# Tuning a minibinder against a DUF1579 family protein

The target is a DUF1579 family protein from Chloroflexota, possibly just one domain of it.

Target sequence: MIEHESNLSPSSPTSQEESASNVLPPARQFDFWLGEWDLTWADGGRGTNSIQAILDGHVILENFDADPAGSFRGMSFSVYDPAQNQWQQTWVDNQGGYLDLVGTYQNDTMILTRQAMTAGKAVMQRMIFYNISTSQLDWDWQRSEDEGRTWKTLWHIHYQRKSSPEKQA

Starting binder: MAEETEFEREFRELVEEAVDNGEIVVDEEGNIVITDPDLKEFLSDNYFGYVAQLESIIRRRLERR

Predicted complex (target, then binder):
Amino acid sequence: MIEHESNLSPSSPTSQEESASNVLPPARQFDFWLGEWDLTWADGGRGTNSIQAILDGHVILENFDADPAGSFRGMSFSVYDPAQNQWQQTWVDNQGGYLDLVGTYQNDTMILTRQAMTAGKAVMQRMIFYNISTSQLDWDWQRSEDEGRTWKTLWHIHYQRKSSPEKQA
Amino acid sequence: MAEETEFEREFRELVEEAVDNGEIVVDEEGNIVITDPDLKEFLSDNYFGYVAQLESIIRRRLERR
Repeated sequence: MIEHESNLSPSSPTSQEESASNVLPPARQFDFWLGEWDLTWADGGRGTNSIQAILDGHVILENFDADPAGSFRGMSFSVYDPAQNQWQQTWVDNQGGYLDLVGTYQNDTMILTRQAMTAGKAVMQRMIFYNISTSQLDWDWQRSEDEGRTWKTLWHIHYQRKSSPEKQA
Repeated sequence: MAEETEFEREFRELVEEAVDNGEIVVDEEGNIVITDPDLKEFLSDNYFGYVAQLESIIRRRLERR
């Protein structure tokens, strides 16, 4: 069933959608990621991520930079597909990496998944954004060798939002 | 940093062993180079973002010297 916005209701007092402040429109589900982030990971790893809405708000652009500068850099574009009610992301990097993933936001968690091959074996790979607050989140890159029944974390990154200029809303 | 997973520890051990064996070296300009093409292919196939994780492991190891 194609879901329409509840503001199509005939009753005009409810068109403001005050209760919808507890339920994000699907195209806004990745808004938590927007902004400037300091990243940390195991063994003293550090980097930055800059996440911007571009192309009239239809695309979320990522610019990922690991320390030291230039060692590993990547970009991604994320787009919400209303016809399939899902998010799509493509990632590219300075090692020639190219990933495409699809997924959904549920239970305060964004999960984007892809099918892949590792050593001739079909695997699933995913990123998970979780523990999401206004100032922090966690991100895992994971692999499943049993069709999504169990997952191993291969890279855990902690995001800390940079100290704000005054324009945080 | 939150908790290190067992897999992250295993990756660090793999990298450190590769450095000990000369399969990963730091060149005279300070760049990290994977000298074994089979290892490079394995890392690329199995570990998204391995360059970033490898960099932090090797830099930390060098600082301990």

All structures and outcomes here are computed predictions, not measurements.

## 1. What does R12Q/D45Y do?

Result: The calculation strongly disfavors the pair. Binder Arg12, in helix 1, forms a salt bridge with target Asp43, which neutral glutamine cannot replace. In helix 2, Tyr45 only grazes target Thr118, as the aspartate did. Binder Asn46 and Ser56 also lose contacts, so the cost may extend beyond the salt bridge.

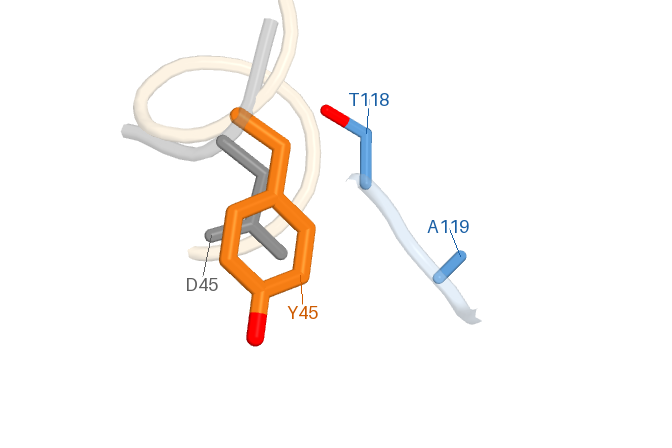
D45Y beside target Thr118 and Ala119, with the old side chain gray, the new one orange and target residues blue. Dashes in these pictures mark polar contacts in a single prediction; a bond that most other predictions lack is treated as absent in the text.

## 2. How does A52F/Q53L fare?

Result: The complex is predicted to be greatly destabilized, and the binder cannot be placed reliably. In its third helix, Ala52 normally nestles against target Trp41, Phe72 and Trp155, while Gln53 rests on Trp155. A phenyl ring may be too bulky at 52, though Leu53 could share the blame.

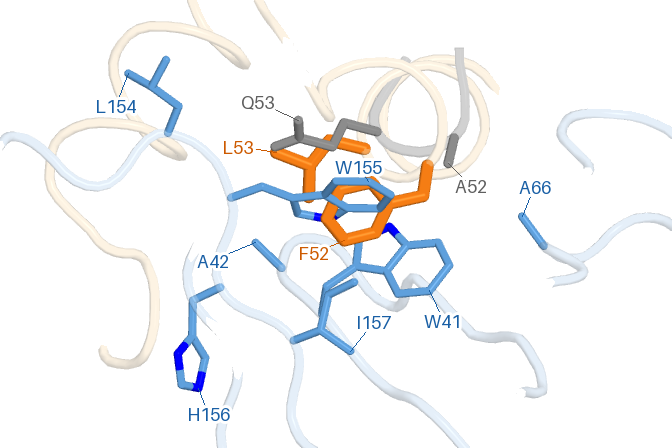
A52F/Q53L laid onto the earlier pose, near target Trp41, Ala66 and Trp155.

## 3. What comes of R12K/F48V/I57V?

Result: The modelled interaction gets much weaker. Binder Lys12 keeps the salt bridge to target Asp43, and Val57 still touches that residue. The larger change is in a binder loop, where Phe48 fills a hydrophobic pocket of target Trp91, Leu99, Trp139, Trp141 and Trp155. Valine misses Trp139 and Trp155, probably leaving the pocket underfilled.

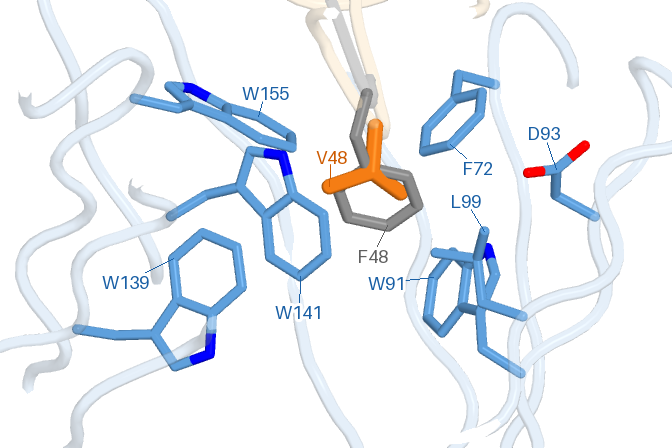
F48V among target Trp91, Leu99, Trp139, Trp141 and Trp155.

## 4. Where does F7M/F48Y/R60M lead?

Result: This variant is heavily disfavored. Binder Tyr48 hydrogen-bonds to target Trp91 and Asp93 but loses Trp139 and Trp155, suggesting that polar bonds are a poor trade for packing here. Binder Met60 also gives up arginine's salt bridge to target Asp43, while Met7 extends its contacts from target Leu154 to Lys152 and Thr153.

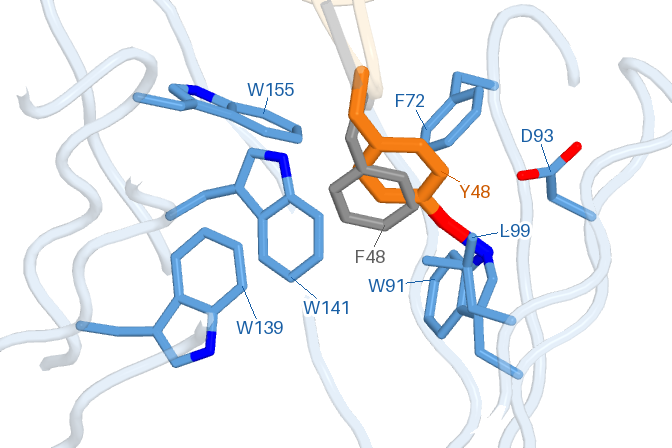
F48Y with target Trp91, Asp93, Trp139 and Trp155.

## 5. What happens with Q53I/S56E?

Result: Predicted stability falls sharply, leaving no dependable binding arrangement. Binder Ser56 had hydrogen-bonded to the backbone of target Ala42. Glutamate might be repelled by neighboring target Asp43, and branched Ile53 might fit poorly against target Trp155, but neither idea can be checked without a pose.

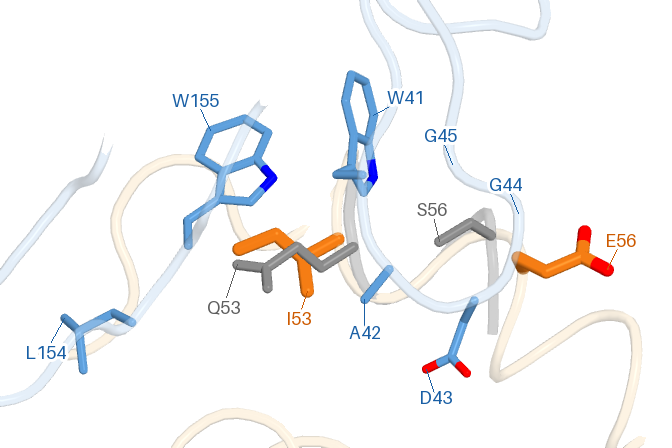
Q53I/S56E near target Ala42, Asp43 and Trp155.

## 6. How does the calculation treat D45E/Q53A?

Result: It disfavors the pair by a wide margin. Binder Glu45 stays peripheral, but Ala53 is too short to reach target Trp155, and binder Asn46 loses its backbone hydrogen bond to target Arg143. Uncovering the tryptophan is a plausible cause.

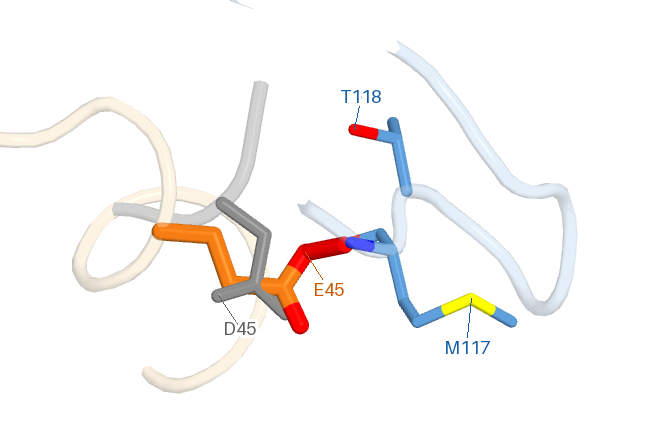
D45E beside target Met117 and Thr118, with the old binder laid onto the new pose.

## 7. What is the effect of E8W/V51H?

Result: The replacements are predicted to destabilize the complex. Binder Trp8 gains contacts with target Ala42 and Asp43, including a hydrogen bond. However, binder Val51 had leaned on target Phe72 and Gln95, and the more polar histidine exchanges Phe72 for Ser71. That hydrophobic loss may outweigh the gains.

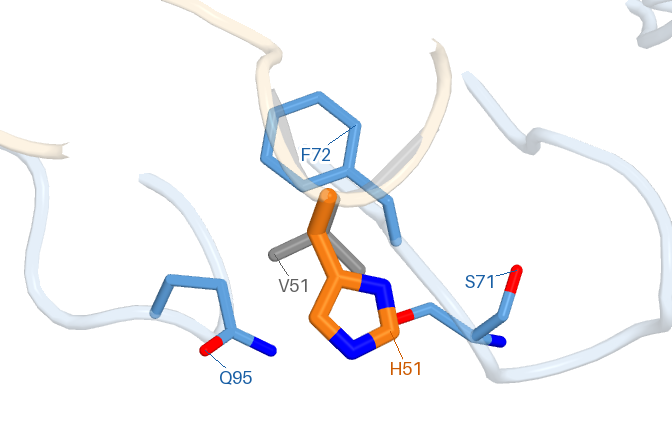
V51H near target Ser71, Phe72 and Gln95.

## 8. What does D45Y/Q53M change?

Result: The modelled interaction is essentially unchanged, so the starting binder remains the running best. Its position 45 stays marginal, and Met53 covers target Trp155 as glutamine did, perhaps because both are long and flexible. Tolerance of D45Y here points toward R12Q as the problem in variant 1.

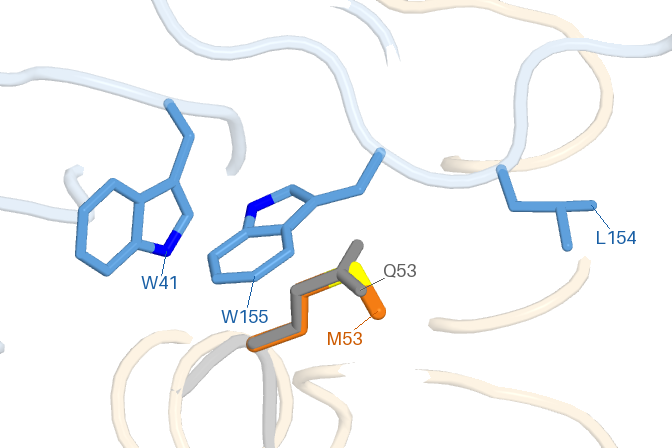
Q53M beside target Trp41, Leu154 and Trp155.

## 9. How does V51A/A52V/I57L turn out?

Result: It is strongly disfavored, and the binder's position becomes uncertain. All three replacements reshape the contact face of helix 3. Both variants that enlarge binder Ala52 have now lost their pose, which suggests little room among the target's aromatic rings, although neither isolates that replacement.

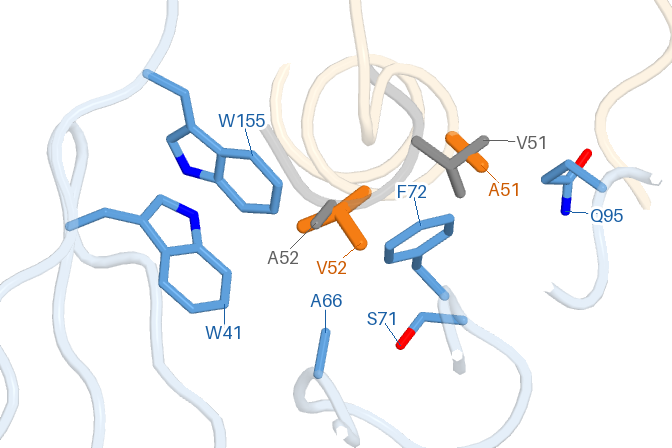
V51A/A52V near target Trp41, Phe72, Gln95 and Trp155.

## 10. What follows from F7Y/S56A?

Result: The pair is predicted to stabilize the complex and becomes the running best. Binder Tyr7 keeps phenylalanine's contact with target Leu154 and adds packing and a hydrogen bond with Lys152. Binder Ala56 trades serine's hydrogen bond for contact with target Asp43, while binder Ala52 gains a backbone hydrogen bond to target Trp41. Helix 3 may sit more snugly, though either replacement could drive the gain.

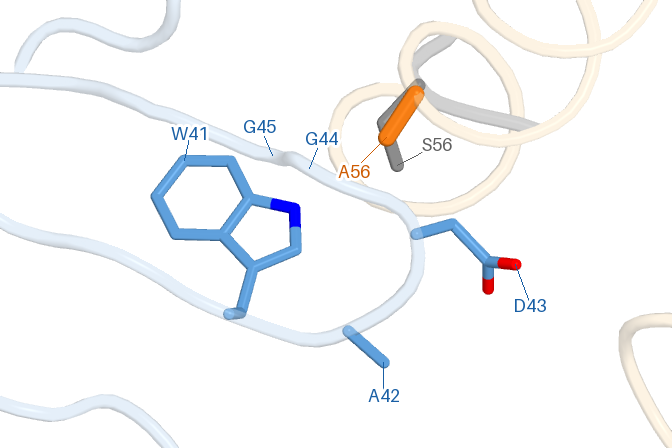
S56A alongside target Trp41, Ala42 and Asp43.

## 11. What does E8V/D45V/A56Y bring?

Result: The modelled interaction weakens. Binder Val8 touches target Ala42 but loses glutamate's hydrogen bond to the backbone of target His156. Binder Val45 meets target Thr118, and bulky Tyr56 reaches target Gly44, Gly45 and Asp67 instead of Asp43. With contacts both gained and lost, no single cause stands out.

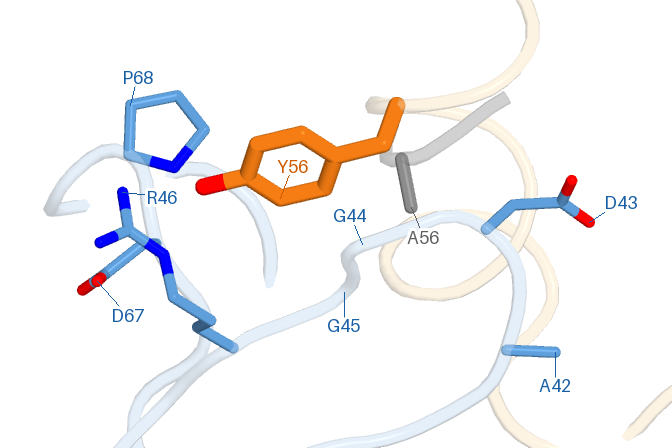
A56Y near target Asp43, Gly44, Gly45 and Asp67.

## 12. What about Y7L/R60Q?

Result: The calculation disfavors this pair. Binder Leu7 still touches target Lys152 and Leu154 but cannot hydrogen-bond through its side chain, and Gln60 cannot form a salt bridge with target Asp43. The bond from binder Ala52 to target Trp41 also disappears. Any of these losses could contribute.

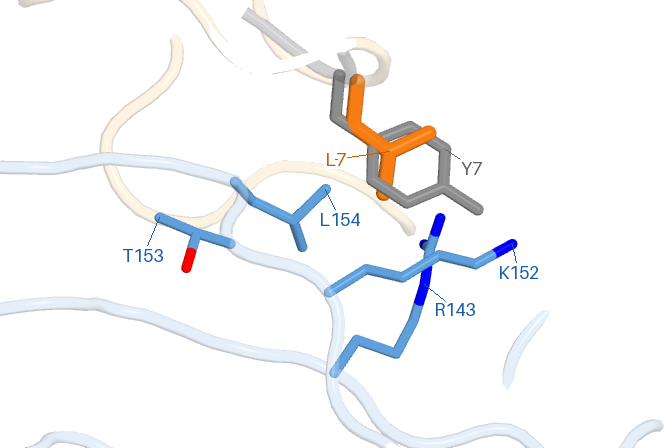
Y7L beside target Lys152, Thr153 and Leu154.

## 13. How does Y7F/I57S compare?

Result: Predicted stability declines. Binder Phe7 keeps its packing without the hydrogen bond to target Lys152, while small Ser57 largely withdraws from target Asp43. Binder Thr5, Glu8 and Arg12 lose interactions too, hinting at loosening beyond the replaced positions.

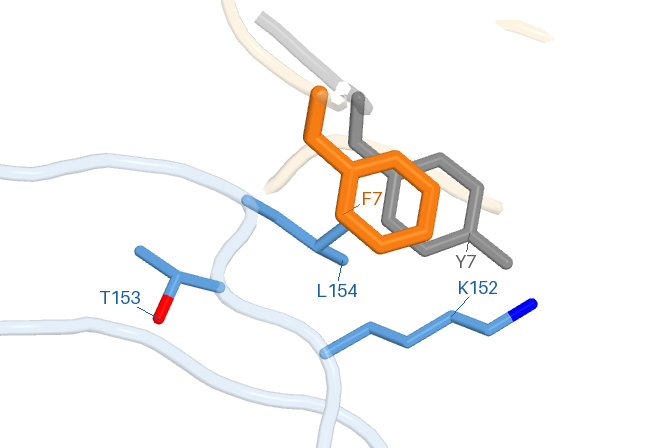
Y7F next to target Lys152, Thr153 and Leu154.

## 14. What does Y7W/R12K do?

Result: The calculation shows no clear preference, and the running best stays. Binder Lys12 preserves the salt bridge to target Asp43. Binder Trp7 spreads over target Lys152, Thr153 and Leu154 without tyrosine's hydrogen bond, suggesting that a broad ring can make that bond dispensable.

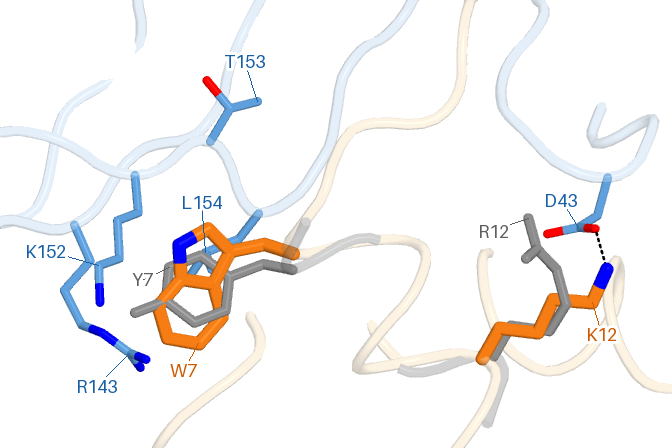
Y7W/R12K with target Asp43, Lys152, Thr153 and Leu154.

## 15. What comes of Y7Q/Q53E/A56V?

Result: The complex is predicted to be far less stable, with no trustworthy placement of the binder. It loses a ring at 7, gains a charge beside target Trp155 and adds branching at 56. Without contacts to inspect, these effects cannot be separated.

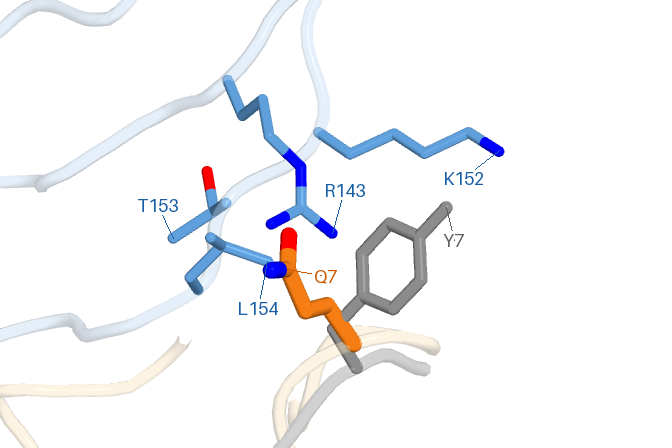
Y7Q laid onto the earlier pose, near target Lys152 and Leu154.

## 16. Where does T5Q/F11L lead?

Result: The modelled interaction gets stronger, making this the running best. The replaced residues do not explain why: binder Gln5 loses threonine's hydrogen bond to the backbone of target Thr153, and position 11 has no consistent target contact before or after. Helix 1 may settle differently, since binder Tyr7 now reaches target Trp155 and takes over from Glu8 in bonding to the target's His156 backbone.

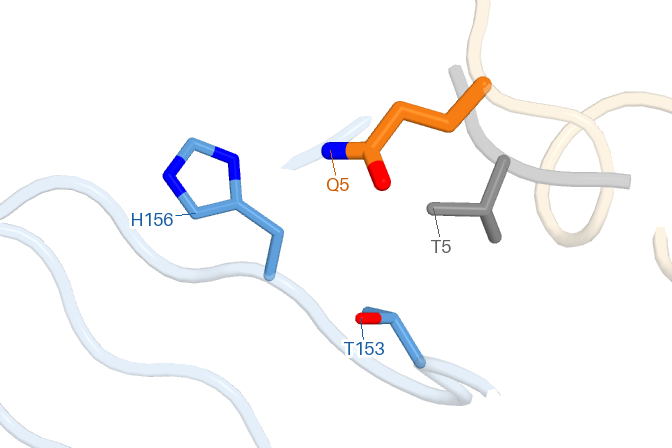
T5Q near target Thr153 and His156.

## 17. What happens with Y47F/E55K?

Result: The pair is predicted to destabilize the complex. Binder loop residue 47 touches target Leu154 with or without its hydroxyl. The charge reversal at binder position 55 shifts contact from target Pro68 to Ser71, and binder Ala52 loses its bond to target Trp41. A disturbed helix 3 is one possible reason.

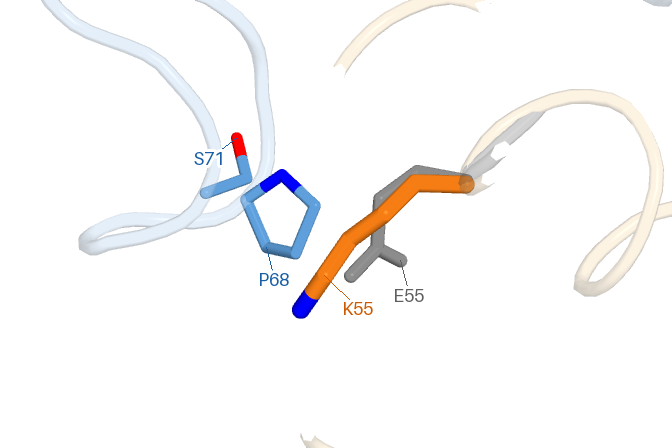
E55K beside target Pro68 and Ser71.

## 18. How does M1E/A2V/Q5T fare?

Result: The calculation favors this variant, which becomes the running best. Binder Val2 settles against target Thr40, Trp41 and His156, where alanine made no lasting contact. Restored Thr5 bonds to the target's Thr153 backbone again, while Glu1 only skims target Gly44. A better-anchored N-terminus plausibly offsets binder Glu4 moving near the like-charged target Asp43.

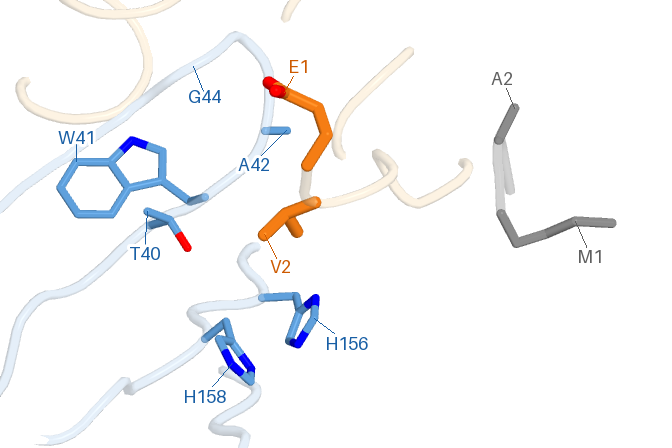
M1E/A2V near target Thr40, Trp41, Gly44 and His156, with the old binder laid onto the new pose.

## 19. What is the effect of E8V/N46W/F48S?

Result: The modelled interaction becomes far weaker. Binder Ser48 hydrogen-bonds to target Asp93 but abandons all of phenylalanine's pocket contacts, probably the main cost. Binder Trp46 rests against target Arg143 without asparagine's hydrogen bonds, and Val8 loses target Trp155 and His156.

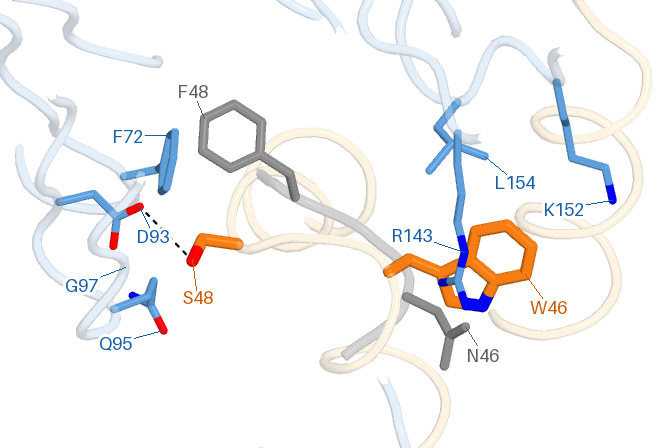
N46W/F48S near target Phe72, Asp93, Gln95 and Arg143.

## What this target wants from a binder

The overall best is variant 18, which carries M1E/A2V/F7Y/F11L/S56A. It has a confidently modelled interface and is predicted to form a much more stable complex than the starting binder.

Final binder: EVEETEYERELRELVEEAVDNGEIVVDEEGNIVITDPDLKEFLSDNYFGYVAQLEAIIRRRLERR

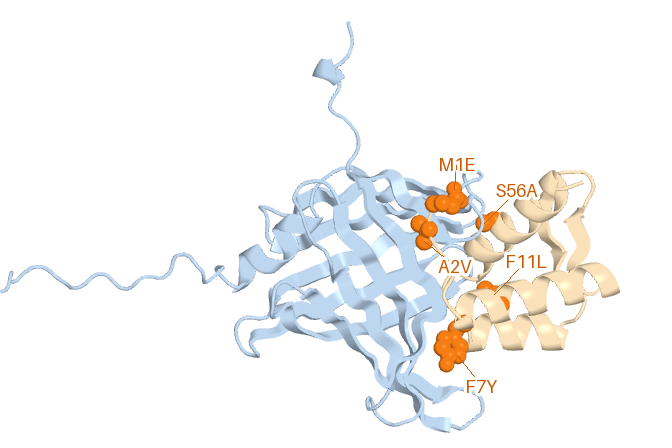
The final complex, with the target pale blue, the binder pale orange and side chains that differ from the start as orange spheres.

Every variant combined replacements, so individual preferences are inferences. The predictions most consistently favor binder Phe48 in the target's tryptophan-rich pocket, with Asn46 nearby bonding to target Arg143. Along helix 3, they favor hydrophobic Val51 against target Phe72, tiny Ala52 among the aromatic rings, and long, uncharged glutamine or methionine at 53 over target Trp155. Small Ala56, Ile57 and Arg60 line target Asp43.

Toward the binder's N-terminus, the predictions favor Val2 against target Trp41, Thr5 and Glu8 bonding to the target's backbone, and tyrosine or tryptophan at 7 over target Lys152 and Leu154. Arginine or lysine suits position 12, although the final model lacks its salt bridge. Leu11 is retained without any steady target contact.

The predictions argue against smaller or more polar residues at 48, extra bulk at 52 or 56, shortening 53 or 57, and removing the positive charge at 12 or 60.